The target is a DUF6950 domain-containing protein from Rhodobacterales: MTIAPERRPDWRERLRTYVLSNLSVPFRPGQHDCALFVAGAVREMTGHDFGKGWRGKYRSIKAGEALAQERGYDDHEAIFSRHLDPVEPSFARVGDVAAVETEAGTALGIVQGEAVYVLHVGGMAIVPREQMTRAYRV

The starting binder is a nanobody, numbered sequentially along its chain: QVQLVESGGGLVQAGGSLRLSCAASGFTSSFYIIAWYRQAPGKEREWVAAIDTLTDSTKYADSVKGRFTISRDNAKNTVYLQMNSLKPEDTAVYYCYVSNQGTYWGQGTQVTVSA

The two are predicted to dock like this:
Amino acid sequence: MTIAPERRPDWRERLRTYVLSNLSVPFRPGQHDCALFVAGAVREMTGHDFGKGWRGKYRSIKAGEALAQERGYDDHEAIFSRHLDPVEPSFARVGDVAAVETEAGTALGIVQGEAVYVLHVGGMAIVPREQMTRAYRV
Amino acid sequence: QVQLVESGGGLVQAGGSLRLSCAASGFTSSFYIIAWYRQAPGKEREWVAAIDTLTDSTKYADSVKGRFTISRDNAKNTVYLQMNSLKPEDTAVYYCYVSNQGTYWGQGTQVTVSA
């Protein structure tokens, strides 16, 4: 089912504040991880929370993957891709959800101009936009 | 490999000023977030100020708003924390933190504010 969340009037400031306020928050599966970071950013921009029903429900990456499959999602990207309209990476705009392929698998992030914010186990990284392979309109 | 070196700490009387510097090298990208954190004896490390070079946004902890200013000099790969109207409560080790394609911490510089 496609969801078309509407951005709040102050979504840009909310996104900037969210990113900076979360720099010190450690990576913790089920609380603050690559998918839940993205879900939190979308919630700040729109009020819609893709992380609702996921927070606190798993405590490891493997358990999170198992829970996603149990709930009918092939992977963590599907939590967003099943419900948001895809856009070509070249047309992705600030605040859209991005997928970046890594050796460890697909990472999710939030588009910001020439780069993508990505939360991984080592902390928040800022990767070049050119590494984005898929994007989803928020 | 990214390296961060803090400097500018020292002893200062309350009401005084210090300017901290964080010199960075080895960056693989021009996009980064730089933050200052501090840790007082017996306390958890806390965030102080940050600048995001993607948006030119700055943000400050409430306890330092109006007194501290974060800035950068991209030509020198250096970030500054100007600390004015210092209080004894500002006494701490101050750390530079950089988020680029990875995350990096400096070694820390001591700031001591005497009454």

Every structure and binding outcome here is a computational prediction, not an experimental measurement.

The starting design is our first template. In its CDR2, A50 grazes target L20 and L23, and T55 rests against target R16 and Q112. Is A50L+T55H predicted to bind less or more avidly?

Result: Less avidly. L50 packs on target L23, and H55 hydrogen-bonds to target R16, Q112 and Y117. However, binder F31, Y37 and L54 each give up some packing, so the larger side chains may gain contacts at their neighbours' expense.

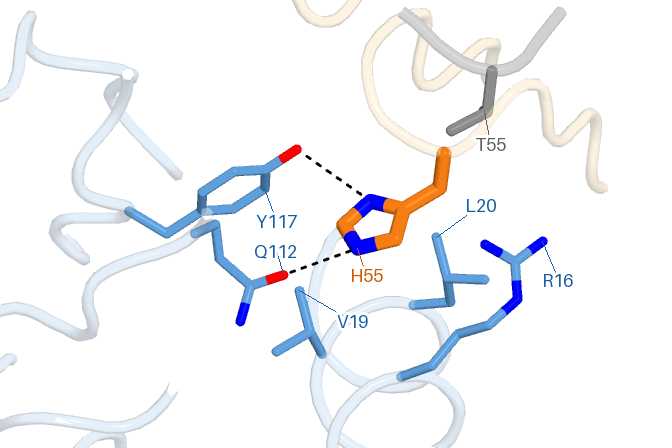
T55H near target R16, Q112 and Y117, with the old side chain gray, the new one orange and the target blue. These views use one predicted model apiece and draw its polar contacts as dashes; some don't hold up in repeat predictions, and the text doesn't count them.

Binder I33 packs on target L20, L23 and I126, while Y32 and A50 only brush the target. Which way does predicted binding move with Y32W+I33L+A50P?

Result: Sharply downward. No reliable complex emerges. Proline could distort its strand, or leucine could fit the hydrophobic patch poorly, but the substitutions cannot be judged separately.

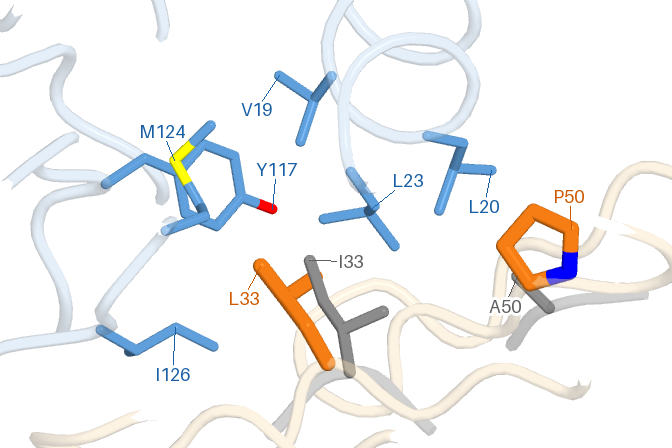
I33L and A50P near target L20, L23 and I126.

Binder D52 packs against target Y117 and hydrogen-bonds to it. Would you rate D52N as positive, negative or null for predicted affinity?

Result: Strongly negative. The binder no longer settles convincingly on the target. Asparagine is nearly the same size as aspartate, which suggests that the charged carboxylate matters, perhaps as a stronger acceptor for the tyrosine hydroxyl.

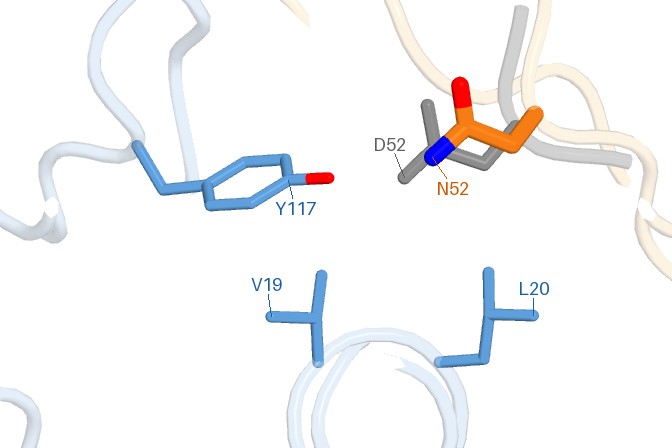
D52N beside target V19, L20 and Y117.

Back at binder T55, which lies against target R16 and Q112, does T55W give better predicted affinity than the template?

Result: No, far poorer, with no dependable binding mode. Together with the histidine variant, this suggests limited room for a ring here.

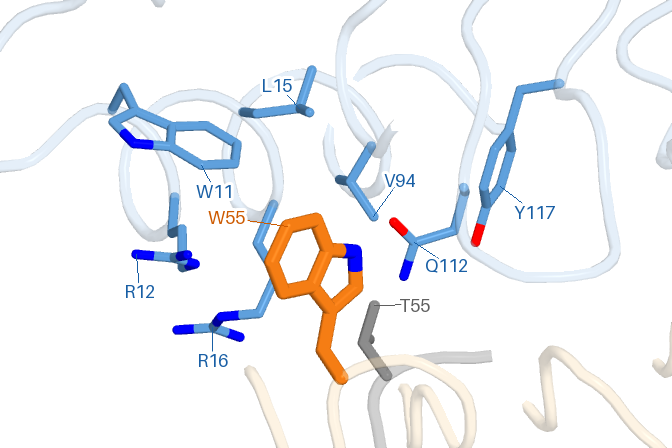
T55W among target R12, R16, Q112 and Y117.

Binder L54 nestles against target Q112, A115, Y117 and I126, and S57 hydrogen-bonds to target R16. Should we expect L54F+S57E to bind less or more avidly?

Result: Much less avidly, and its placement is uncertain. Glutamate might seem a natural partner for arginine, but either larger side chain could crowd this edge of the interface.

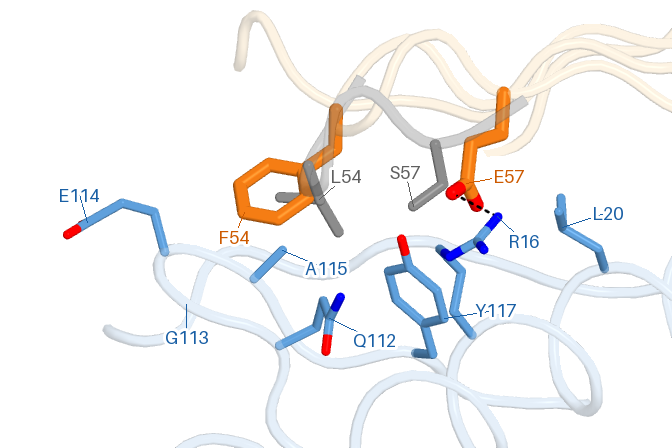
L54F and S57E near target R16, Q112, A115 and Y117.

Binder K59 lies along target T17 and L20, while Y97 skims target L23 and M124. Where does K59A+Y97F take predicted binding?

Result: Far downward. The model finds no trustworthy arrangement. Losing the lysine's long side chain, the tyrosine's hydroxyl or both could be responsible.

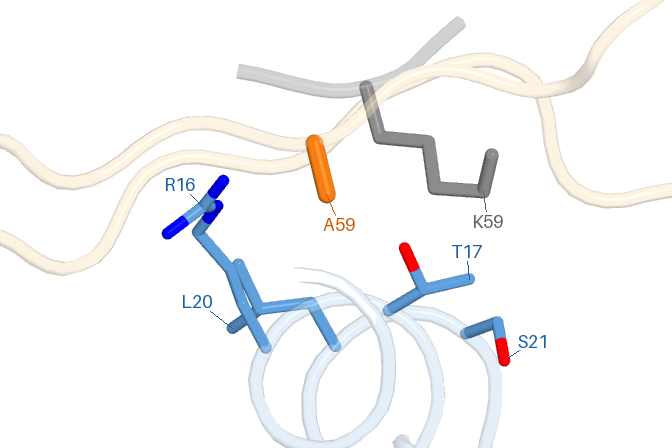
K59A beside target T17, L20 and S21.

Binder F31, in CDR1, packs on target E114, and Q101, in CDR3, on target P128. Is F31I+Q101V positive, negative or null for computed affinity?

Result: Heavily negative. Both replacements are smaller and branched near the backbone, and may fall short of the old partners. Without a credible complex, that remains a guess.

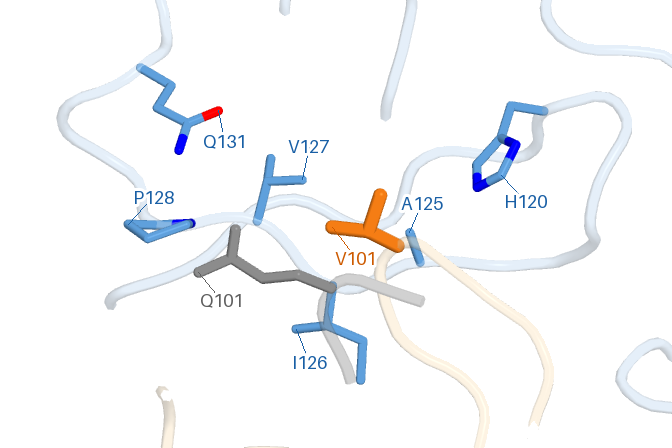
Q101V near target H120, V127 and P128.

Binder N100 shares a backbone hydrogen bond with target I126, while F31 touches target E114 and T55 touches target R16 and Q112. Does F31R+T55E+N100W improve predicted affinity?

Result: No, it is much poorer. The new charges look complementary to the target's glutamate and arginine, yet no firm docking results. Added bulk at any of these positions might outweigh that attraction.

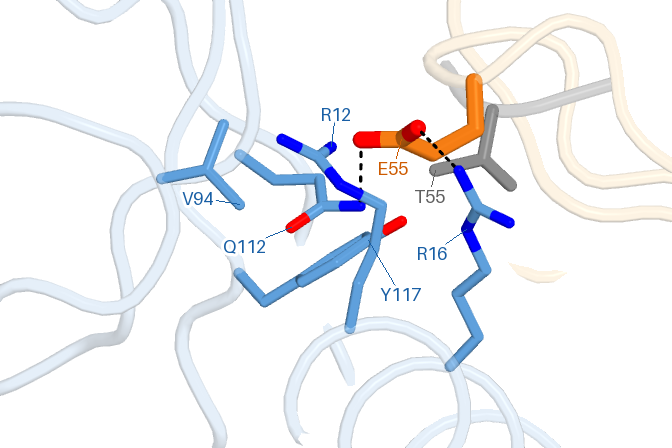
T55E near target R12, R16 and Q112.

Binder T103 hydrogen-bonds to the backbone of target G122 and packs on G123, while K59 leans on target T17 and L20. Is K59N+T103I modelled as binding less or more avidly?

Result: Far less avidly, with no well-defined complex. Isoleucine lacks threonine's hydroxyl and asparagine lacks lysine's reach, and either loss could matter.

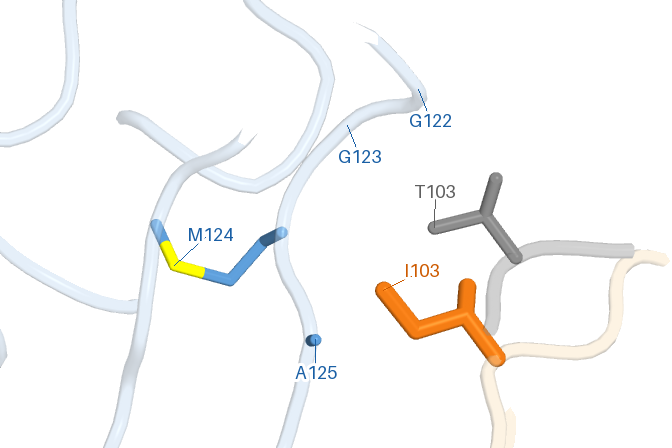
T103I beside target G122, G123 and M124.

Returning to binder D52, the hydrogen-bond partner of target Y117, which direction does predicted binding take with D52Y?

Result: Steeply downward, leaving the binder's position unresolved. Tyrosine adds bulk, but it also removes the carboxylate, as asparagine does. That shared loss is the simplest explanation for both outcomes.

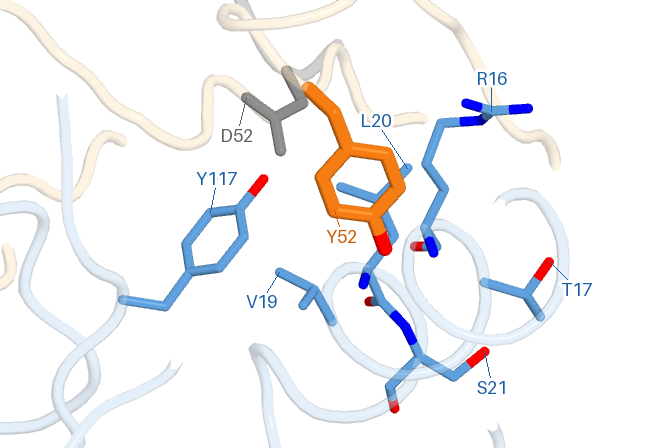
D52Y near target R16, L20 and Y117.

Binder N100 meets target I126 backbone to backbone. How would you rate N100S for predicted affinity: positive, negative or null?

Result: Positive, and this variant becomes the template. S100 keeps the backbone bond, while binder Q101 loses its packing on target P128. The contacts do not explain the gain.

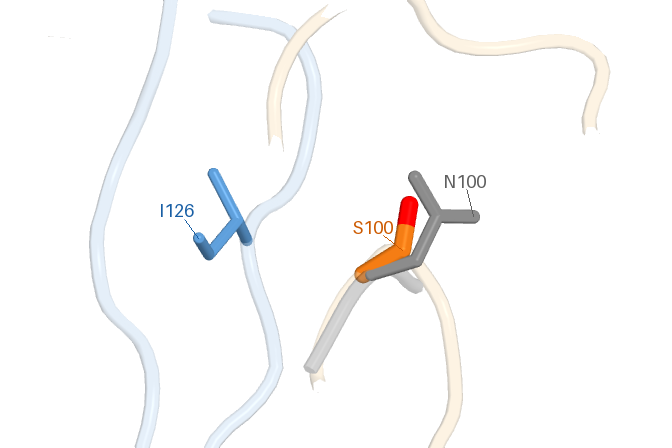
N100S beside target I126.

In this template, binder D52 still engages target Y117, Y97 packs on target L23, and S99 hydrogen-bonds to the backbone of target M124. Does D52N+Y97D+S99R offer better predicted affinity?

Result: No, far poorer, with no convincing fit. D52N was already damaging alone, so this says little about the two new charges in CDR3.

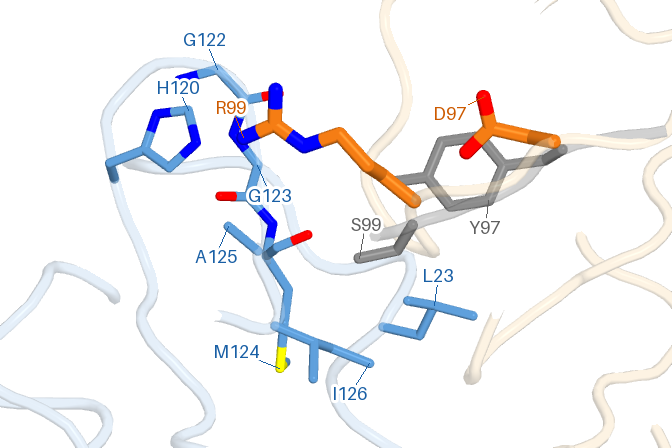
Y97D and S99R near target L23, G122 and M124.

Binder S57 now packs on target R16, and G102 has no steady partner. Is S57G+G102R expected to bind less or more avidly than the template?

Result: More avidly, and both substitutions carry forward. Binder R102 forms a salt bridge with target E103, while G57 only grazes target L20 and L23. The whole nanobody shifts: I33 adds packing on target M124 and A125, and F31 reaches target I126. Meanwhile binder Y37, T55 and K59 let go of target S24, R16 and L20, respectively. The salt bridge plausibly anchors the new orientation, though glycine's flexibility could also help.

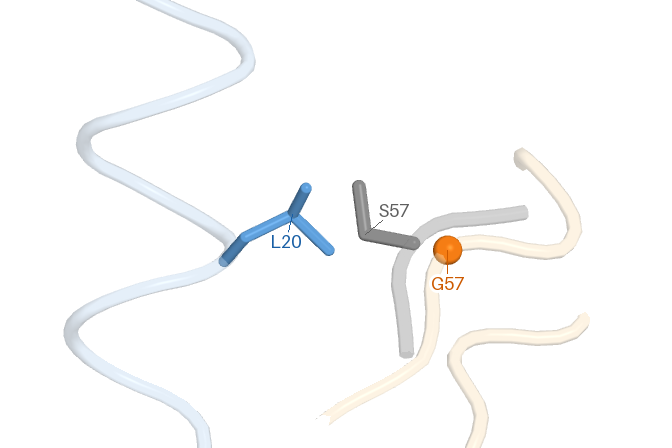
S57G near target L20.

Binder L54 still packs on target Q112, A115, Y117 and I126. S100 now makes a backbone hydrogen bond to target H120, and R102 pairs with target E103. Which way does computed binding go with L54G+S100N+R102G?

Result: A long way down, with no reliable placement. The variant reverses two earlier substitutions, removing the salt-bridging arginine, and strips away the leucine side chain. These losses probably compound.

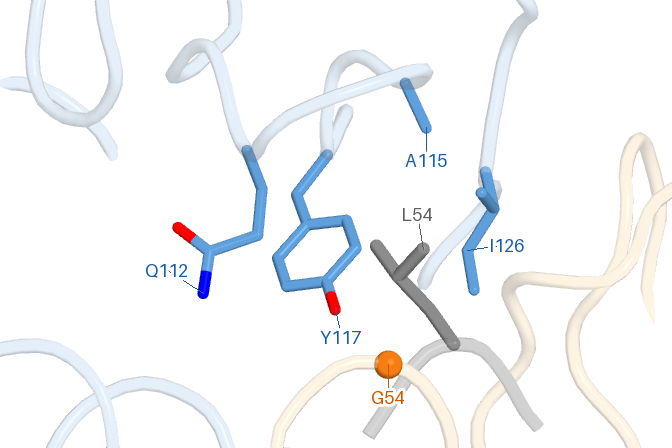
L54G near target Q112, A115, Y117 and I126.

In the shifted orientation, binder K59 hydrogen-bonds to target S24 and the S21 backbone, and packs on both and on L23. Binder Y97 hydrogen-bonds to the backbone of target G122. Is K59V+Y97S positive, negative or null for predicted affinity?

Result: Negative. V59 retains only the packing on target L23, and S97 has no lasting contact. Binder F31 also leaves target I126, and S99 loses a hydrogen bond to target H120. Valine cannot make lysine's side-chain hydrogen bonds, and serine is probably too short to replace tyrosine.

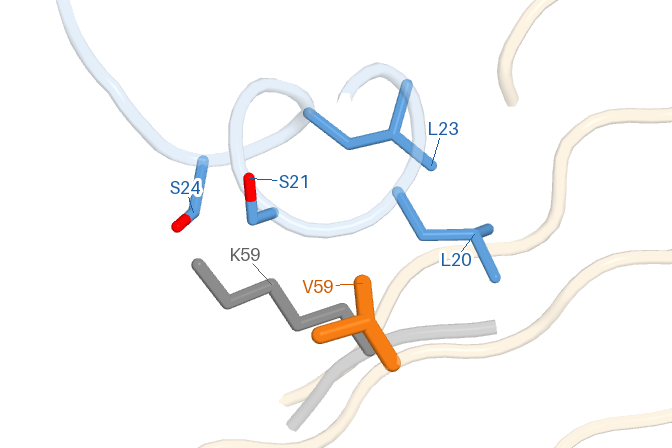
K59V beside target S21, L23 and S24.

Binder F31 packs on target I126, and the S100 backbone bonds to target H120. Binder Q101 touches target T102 and hydrogen-bonds to target Q131. Does F31N+S100T+Q101V beat the template's predicted affinity?

Result: Yes, and it becomes the template. V101 packs on target T102 and H120, and binder R102 adds packing against target E103. N31 and T100 only skim target I126 and A125, respectively, while binder A50 and S99 lose contacts with target L23 and H120. A snugger CDR3 may explain the gain, though no single substitution can be credited. Q101V also appeared in a much poorer variant, so its companions or the binder's orientation probably matter.

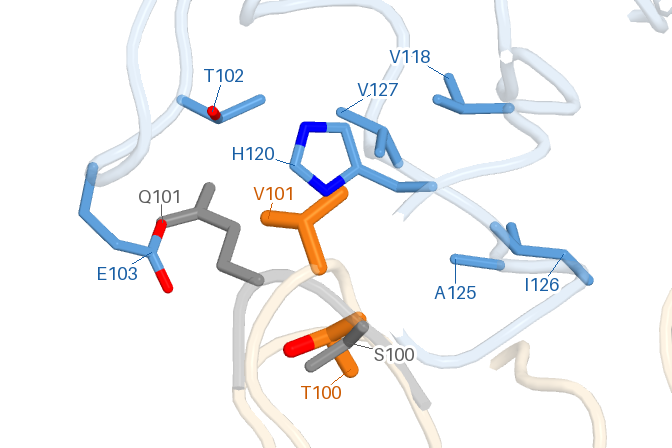
S100T and Q101V near target T102, H120 and A125.

In CDR1, binder S29 packs on target P128, while N31 and Y32 lightly touch target I126. Is S29I+N31G+Y32F predicted to bind less or more avidly?

Result: Less avidly. I29 finds no steady partner, and G31 and F32 remain marginal. Binder S99 regains its hydrogen bond to target H120 but stops packing on G122, and binder L54 slips off target Q112. Altering CDR1 may disturb how the other loops sit.

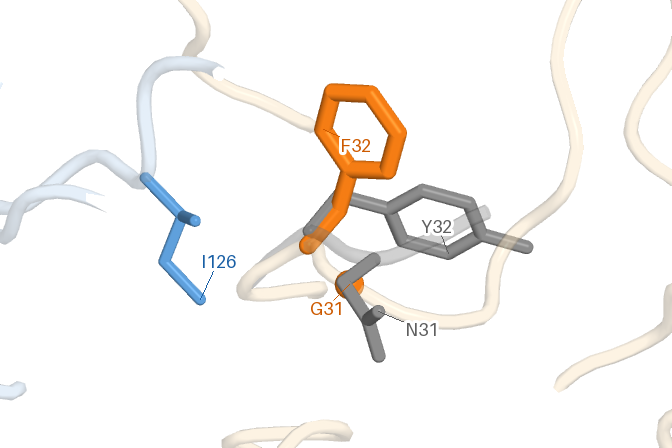
N31G and Y32F near target I126.

The best design overall carries F31N+S57G+N100T+Q101V+G102R. It has a confidently modelled interface and is predicted to bind far better than the start: QVQLVESGGGLVQAGGSLRLSCAASGFTSSNYIIAWYRQAPGKEREWVAAIDTLTDGTKYADSVKGRFTISRDNAKNTVYLQMNSLKPEDTAVYYCYVSTVRTYWGQGTQVTVSA

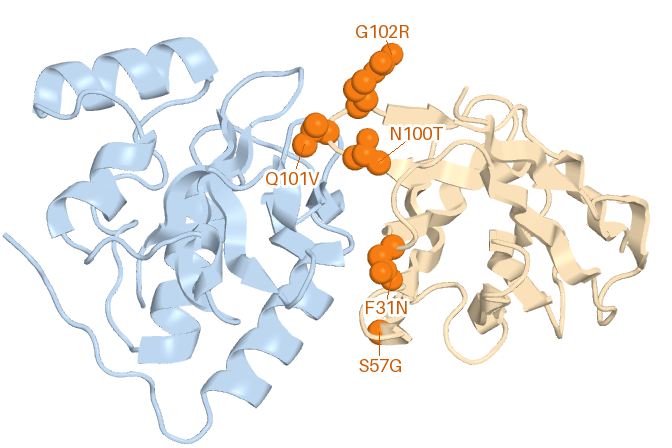
The final complex, with the target pale blue, the binder pale orange and side chains that differ from the start as orange spheres.

The predictions favor hydrophobic packing surrounded by well-placed polar groups. Binder I33 covers target L23, M124, A125 and I126, while L54 packs on target Q112 and Y117. The clearest requirement is aspartate at binder position 52, hydrogen-bonded to target Y117. Long side chains with polar tips appear to suit positions 59 and 97: lysine reaches target S21 and S24, and tyrosine reaches the target G122 backbone.

In CDR3, the favored combination has a small hydroxyl-bearing residue at 100, valine at 101 against target T102 and H120, and arginine at 102 paired with target E103. Binder S29, W47 and S99 add packing on target P128, S24 and G122, respectively.

The predictions argue against replacing binder D52 or putting a bulky ring at 55. Shortening the side chains at 54, 59 or 97 also looks risky, although those changes were only tried alongside others.